# Side-chain recognition between a minibinder and FliS

The target was the flagellar export chaperone FliS from Kiloniella: MYSNPYGANAYSQASKNVGPLKAIVMLYEGAIRLISEAKRAHDAQDYEARFIAIDKASKIILGLQGQLDFENGGDVSPMLHEFYDSLFMRMMQANSRNPEPIFEDVLISLKNMKETWAAVAEQVGEGSQPARGIGGKPNDVSPSNDKNSPPSSASLNV

The starting design was a 65-residue minibinder: SEEEIERLRFQIRILKLQIAAVESIIEEKEENGEGTPEQIERLKSEARRLIRQLERVIEELEEAQ

This is the structural model for those sequences.
């Protein structure tokens, strides 16, 4: 039995009122912000700030990769591992003369995967599961059902 | 162009990962009896949308080659 796409083991978020998928989204948002910062630093020819921002983003990626669970699943974990390997390698190469295409590719990749994690988190009702109210889950304050879902899913993937 | 072809191939790899992630969650929910039918259907709709996007990018790649 596996449960690691939820990221519950990711960094001990089980008791912090943040769903495991939402915690992953927050880490992706942090990495996106840092790569955007590196891109701005590059445009300003501030190569020390560029390096620092890339280094911080790469540490988030290594942390996400280190949280992968390869127990029995034969699911998406090997694909995510390779994805994070590729991102890390590209970030290491972005300390170069021409990092702009690398920044663009990394940002697109991160934004797309973040949008998928966010859409899944919303659709499984992290913090909102009216039809499932049988467990002793900590997120009991779900309002009533369906009408309260944010309409964010449509805006993420047009 | 070779740059456009590589960009499209990269997009395809990301889309395949996104689809695999959504399908893995659907499979886990169905095996564990978790999620309402409406939640499962929304996840399946998300997977279909990603699959259609993948098909469009594959078509663009074929036109660029």

The site was a largely helical surface of FliS. From binder helix 1, I14, L17, A20 and A21 lay against a hydrophobic patch formed by target M79, L80, F83, M113 and W117, while binder Q18 hydrogen-bonded to target T116 and the backbone of N112. Binder helix 2 met target V120, Q123 and V124.

All structures and binding outcomes here were computed, not measured. Each trial altered the best design so far, called the template.

Trial 1. E34Y and G35Y replaced two binder loop residues that had no stable contact with FliS. The pair was predicted to weaken binding, with some doubt, and was not kept. Y35 reached target V124, Y34 found no lasting partner, and the binder shifted. Losing a flexible glycine may have cost the loop more than the new contact returned.

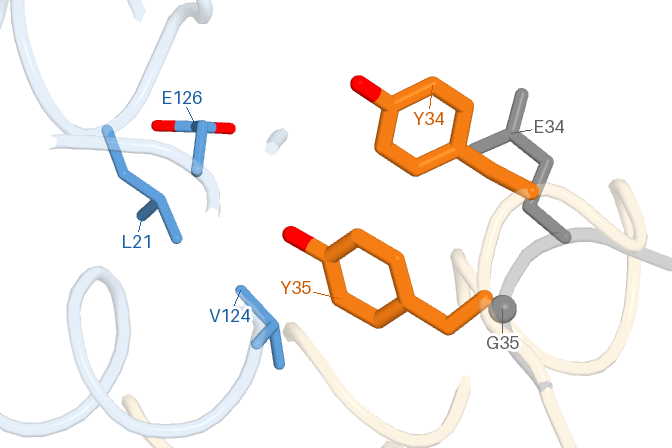
E34Y and G35Y near target L21, V124 and E126, with the old binder laid onto the new pose, old side chains in gray, new ones in orange and target residues in blue. Each close-up shows one of several predicted models, with close polar atoms joined by dashes; the discussion ignores those that don't recur across predictions.

Trial 2. A20G and I25L changed helix 1 residues that rested on target M79 and V120, respectively. The computed verdict was much weaker binding, and the template stood. The variant could not be placed reliably, so its contacts offered no explanation. Glycine may have loosened the helix, but neither substitution was tested alone.

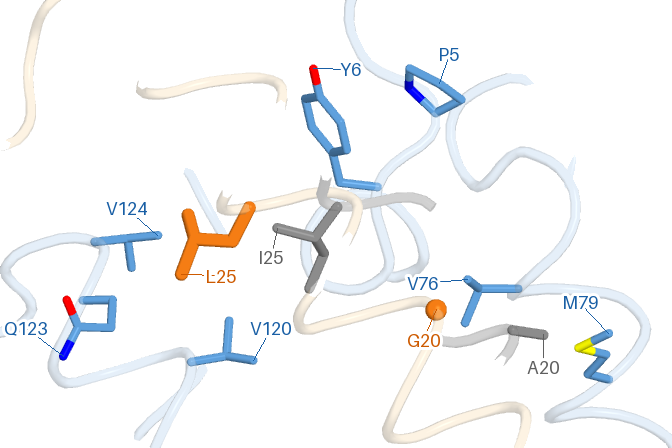
A20G and I25L with target V76, M79, V120 and V124.

Trial 3. L17T and S24W were made in helix 1, where L17 lay against target M79, L80, F83 and M113, and S24 grazed target V76. Relative to the template, the pair was predicted to disfavor complex formation and was dropped. No dependable binding geometry emerged. Threonine probably covered the hydrophobic patch poorly, although the bulky tryptophan could also have interfered.

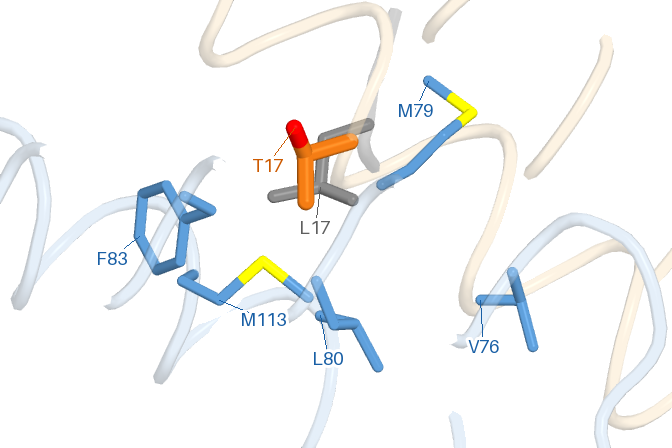
L17T with target M79, L80, F83 and M113.

Trial 4. E28M replaced a helix 1 glutamate that had no persistent partner on FliS. It had essentially no effect on predicted binding and was not retained. Methionine likewise found no partner, although the binder moved and its S24 settled against target V76. Added hydrophobicity apparently offered little without a surface to cover.

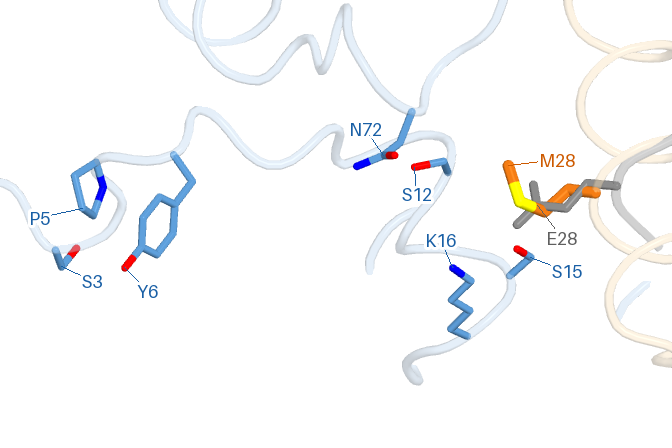
E28M with target Y6, S12, K16 and N72.

Trial 5. S24H enlarged the helix 1 serine that only brushed target V76. Predicted binding improved, and the variant became the template. In a shifted pose, histidine lay against target G73 and V76 and hydrogen-bonded to the backbone of N72 and G73. Its polar ring seemed to suit this target loop, reaching backbone groups that serine had not.

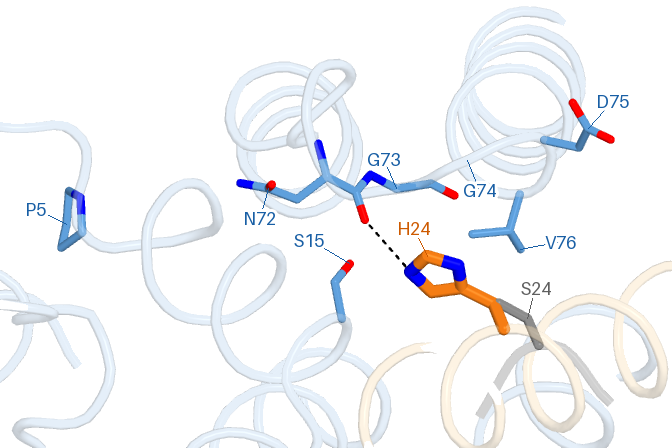
S24H with target N72, G73, G74 and V76.

Trial 6. H24Y and I25A replaced the histidine bonded to that loop and the neighboring isoleucine, which touched target V120. Compared with the template, the pair was predicted to disfavor the complex strongly and was discarded. The binder's placement was uncertain. Losing either the histidine's hydrogen bonds or the isoleucine's nonpolar bulk could have contributed.

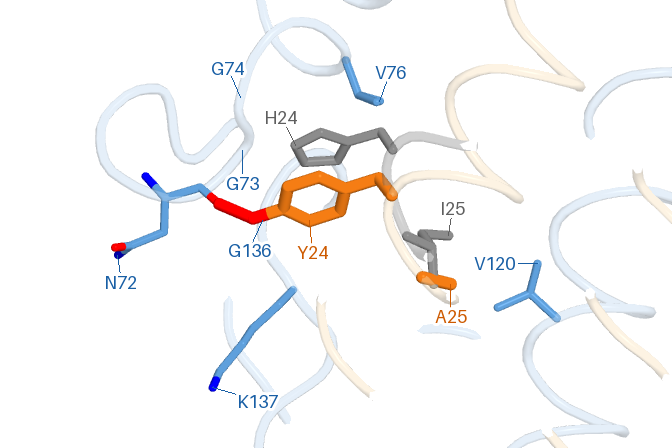
H24Y and I25A with target N72, G73, V76 and V120.

Trial 7. H24Y alone exchanged the histidine that engaged target N72, G73 and V76, leaving binder I25 in place. It greatly weakened predicted binding, so H24 stayed. The binder shifted, and tyrosine touched target V76 without bonding to the loop backbone. An aromatic ring was evidently insufficient; histidine's size and the placement of its nitrogens probably mattered.

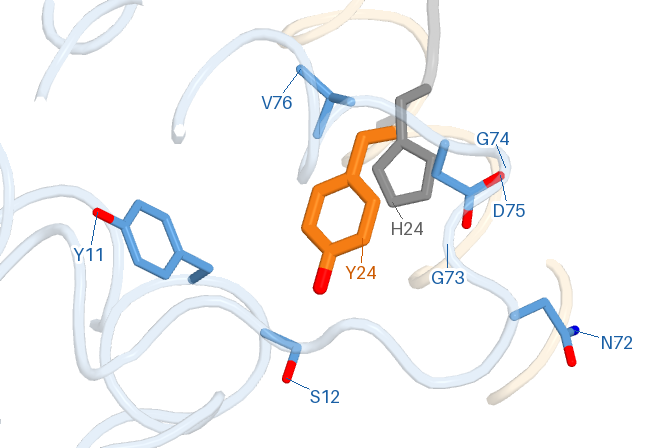
H24Y with target N72, G73, D75 and V76.

Trial 8. R42Y replaced a helix 2 arginine that leaned on target Q123 and hydrogen-bonded to its backbone. Computed binding worsened, and arginine was retained. Tyrosine preserved the packing but lost the hydrogen bond, suggesting that a long, flexible donor reached this backbone more readily than a rigid phenol.

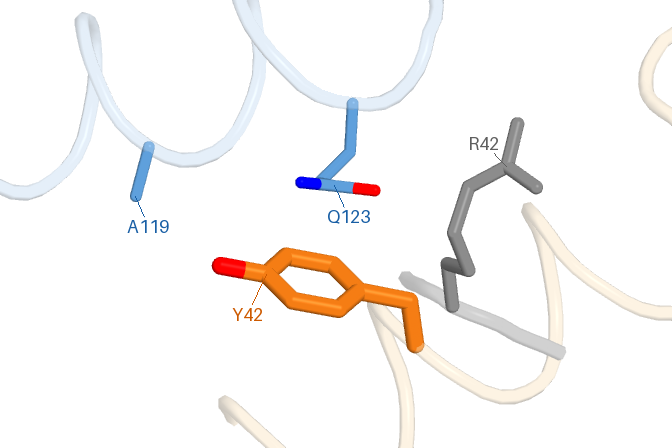
R42Y with target A119 and Q123.

Trial 9. H24T and K29W altered helix 1 at the histidine contacting target N72, G73 and V76 and the lysine resting on target V124. Against the template, modelled complex formation was strongly disfavored, and neither was kept. No trustworthy pose was obtained. Threonine was plausibly too short to reach the target loop, but its effect could not be separated from tryptophan's.

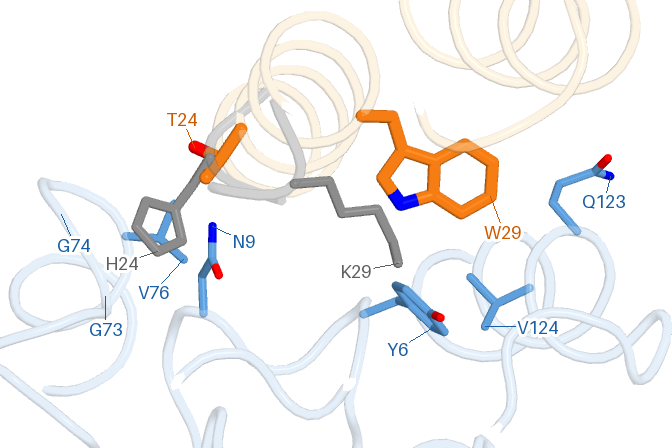
H24T and K29W with target G73, V76, Q123 and V124.

Trial 10. L17N changed the helix 1 leucine covering target M79, L80, F83 and M113, while E34K reversed the charge of an unengaged binder loop residue. Together they sharply weakened predicted binding and were set aside. The new contacts could not be assigned with confidence. As in trial 3, a polar side chain facing the hydrophobic patch was a likely cause, though not an isolated one.

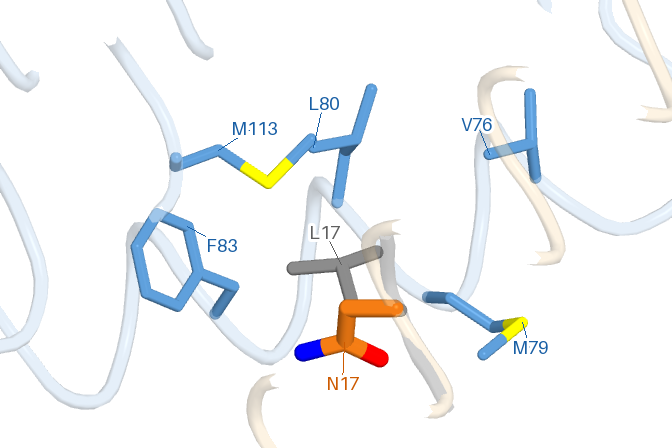
L17N, with the variant laid onto the earlier design's pose, beside target M79, L80, F83 and M113.

Trial 11. I25V and K29M changed helix 1 residues that lay on target V120 and V124, respectively. The predicted verdict was stronger binding, and both entered the template. Valine kept target V120 and added P130, while methionine only skimmed V124. Binder Q39 gained packing against target Q123, but binder Q39 and L43 ceased to pack against V124, and binder H24 lost its bond to target N72. These mixed changes did not single out a cause.

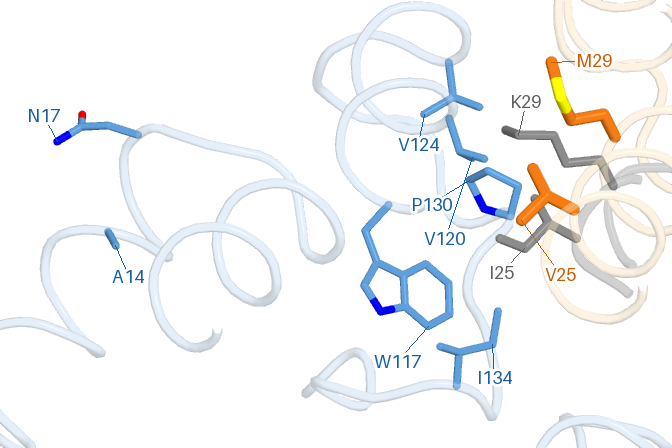
I25V and K29M with target V120, V124, P130 and I134.

Trial 12. F10M and I14V were made in helix 1, where F10 by then only grazed target D105 and S109, and I14 rested on target F83. Relative to the template, the pair was predicted to favor complex formation, and both were carried forward. M10 kept the same faint contacts, and V14 lightly touched target F83, S109 and N112. Binder V25 and E28 lost packing against target P130 and R132, respectively. The contacts did not explain the gain.

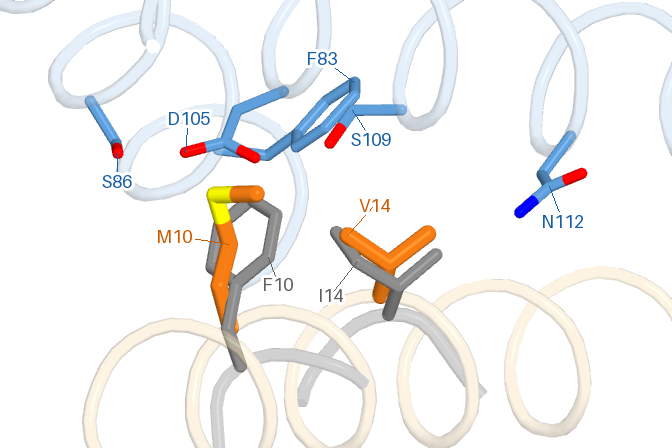
F10M and I14V with target F83, D105, S109 and N112.

Trial 13. A20I enlarged the helix 1 alanine that sat against target M79. It greatly weakened computed binding, and alanine remained. Isoleucine touched target D75 and V76 as well as M79. Its branched, nonpolar bulk may have crowded a close approach between helices or shielded the aspartate from water.

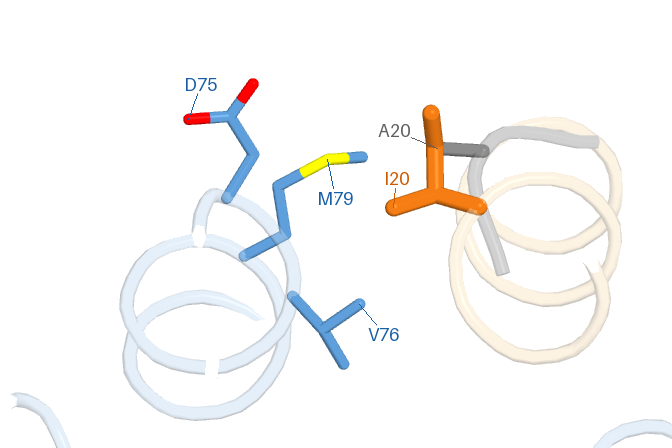
A20I with target D75, V76 and M79.

Trial 14. A21I enlarged the next alanine of helix 1, which contacted target W117. Predicted binding improved, and this variant became the template. Isoleucine retained W117 and reached target M113 and T116, while binder V14 also gained contact with M113. The larger side chain probably filled hydrophobic space that alanine had left empty.

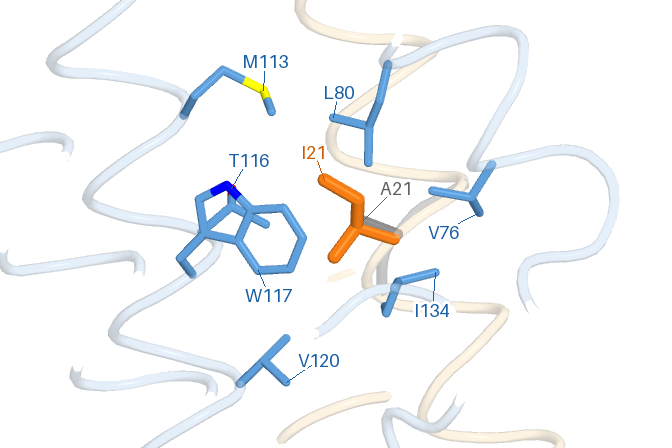
A21I with target M113, T116 and W117.

Trial 15. M29L exchanged the methionine near the end of helix 1, which by then lay on target P130. Modelled complex formation was about as favorable as with the template, which stayed unchanged. Leucine kept the proline contact, and binder M10 gained one with target R90. Either nonpolar side chain seemed adequate here.

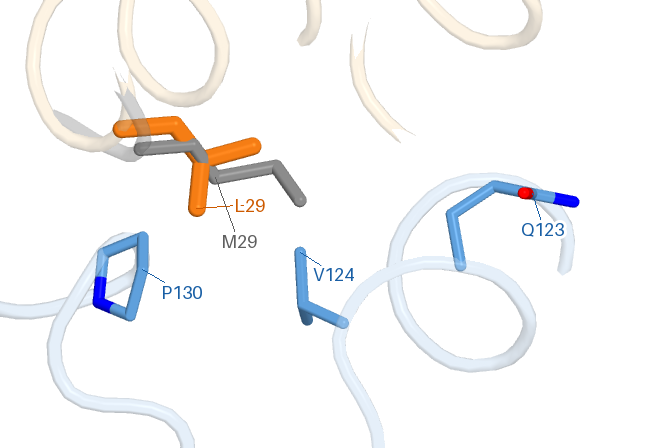
M29L with target Q123, V124 and P130.

Trial 16. I21L moved the branch point of the helix 1 side chain facing target M113, T116 and W117. It had no appreciable effect on predicted binding, and isoleucine was kept. Leucine held those contacts and added target V76 and I134. Filling the space apparently mattered more than the exact shape that filled it.

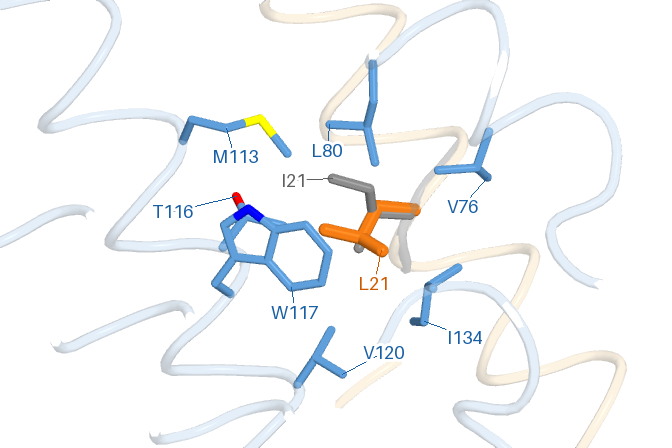
I21L with target V76, M113, T116, W117 and I134.

Trial 17. L43K replaced the helix 2 leucine lying against target V120 and Q123. The computed verdict was weaker binding, and the template stood. Lysine only brushed Q123, and binder Q18, I21 and H24 lost packing against target N112, M113 and G73, respectively. New contacts, including a salt bridge from binder E3 to target R90, did not compensate. A charged group probably suited the surface around V120 poorly.

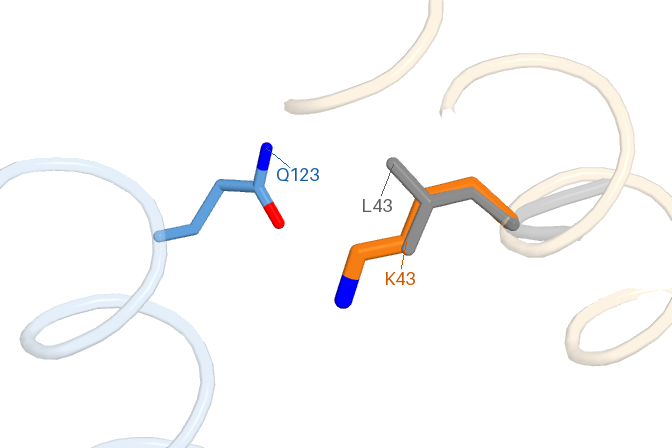
L43K beside target Q123, with the old binder laid onto the new pose.

The best design overall carried F10M, I14V, A21I, S24H, I25V and K29M. It had a confidently modelled interface and was predicted to bind far better than the start.

Its sequence was: SEEEIERLRMQIRVLKLQIAIVEHVIEEMEENGEGTPEQIERLKSEARRLIRQLERVIEELEEAQ

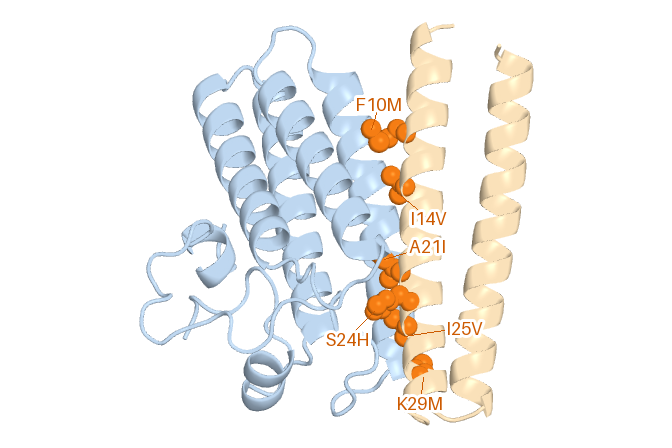
The final complex, with the target in pale blue, the binder in pale orange and side chains that differ from the start as orange spheres.

Overall, the predictions favored a nonpolar face on binder helix 1, sized to the target patch. L17 covered target M79, L80, F83 and M113, with V14 alongside. Position 20 did best as a small alanine against target M79, whereas position 21 preferred isoleucine or leucine against target M113, T116 and W117. Binder V25 and L43 covered target V120, and methionine or leucine at position 29 served against target P130. M10 with V14, and V25 with M29, earned their places only as pairs.

Polar side chains around this face engaged the target backbone. In the final model, binder Q18 bonded to target N112 and also to the side chain of T116, and binder Q39 bonded to target Q123; neither glutamine was varied. Histidine was the favored residue at position 24, where it finally lay on target G73 and V76 and bonded to the backbone of R132.

The predictions argued against isoleucine at binder position 20, tyrosine at 24 or 42, and lysine at 43. Paired substitutions also cast doubt on polar residues at 17 and glycine at 20. A side chain's size and polarity appeared to matter more than how many target residues it touched.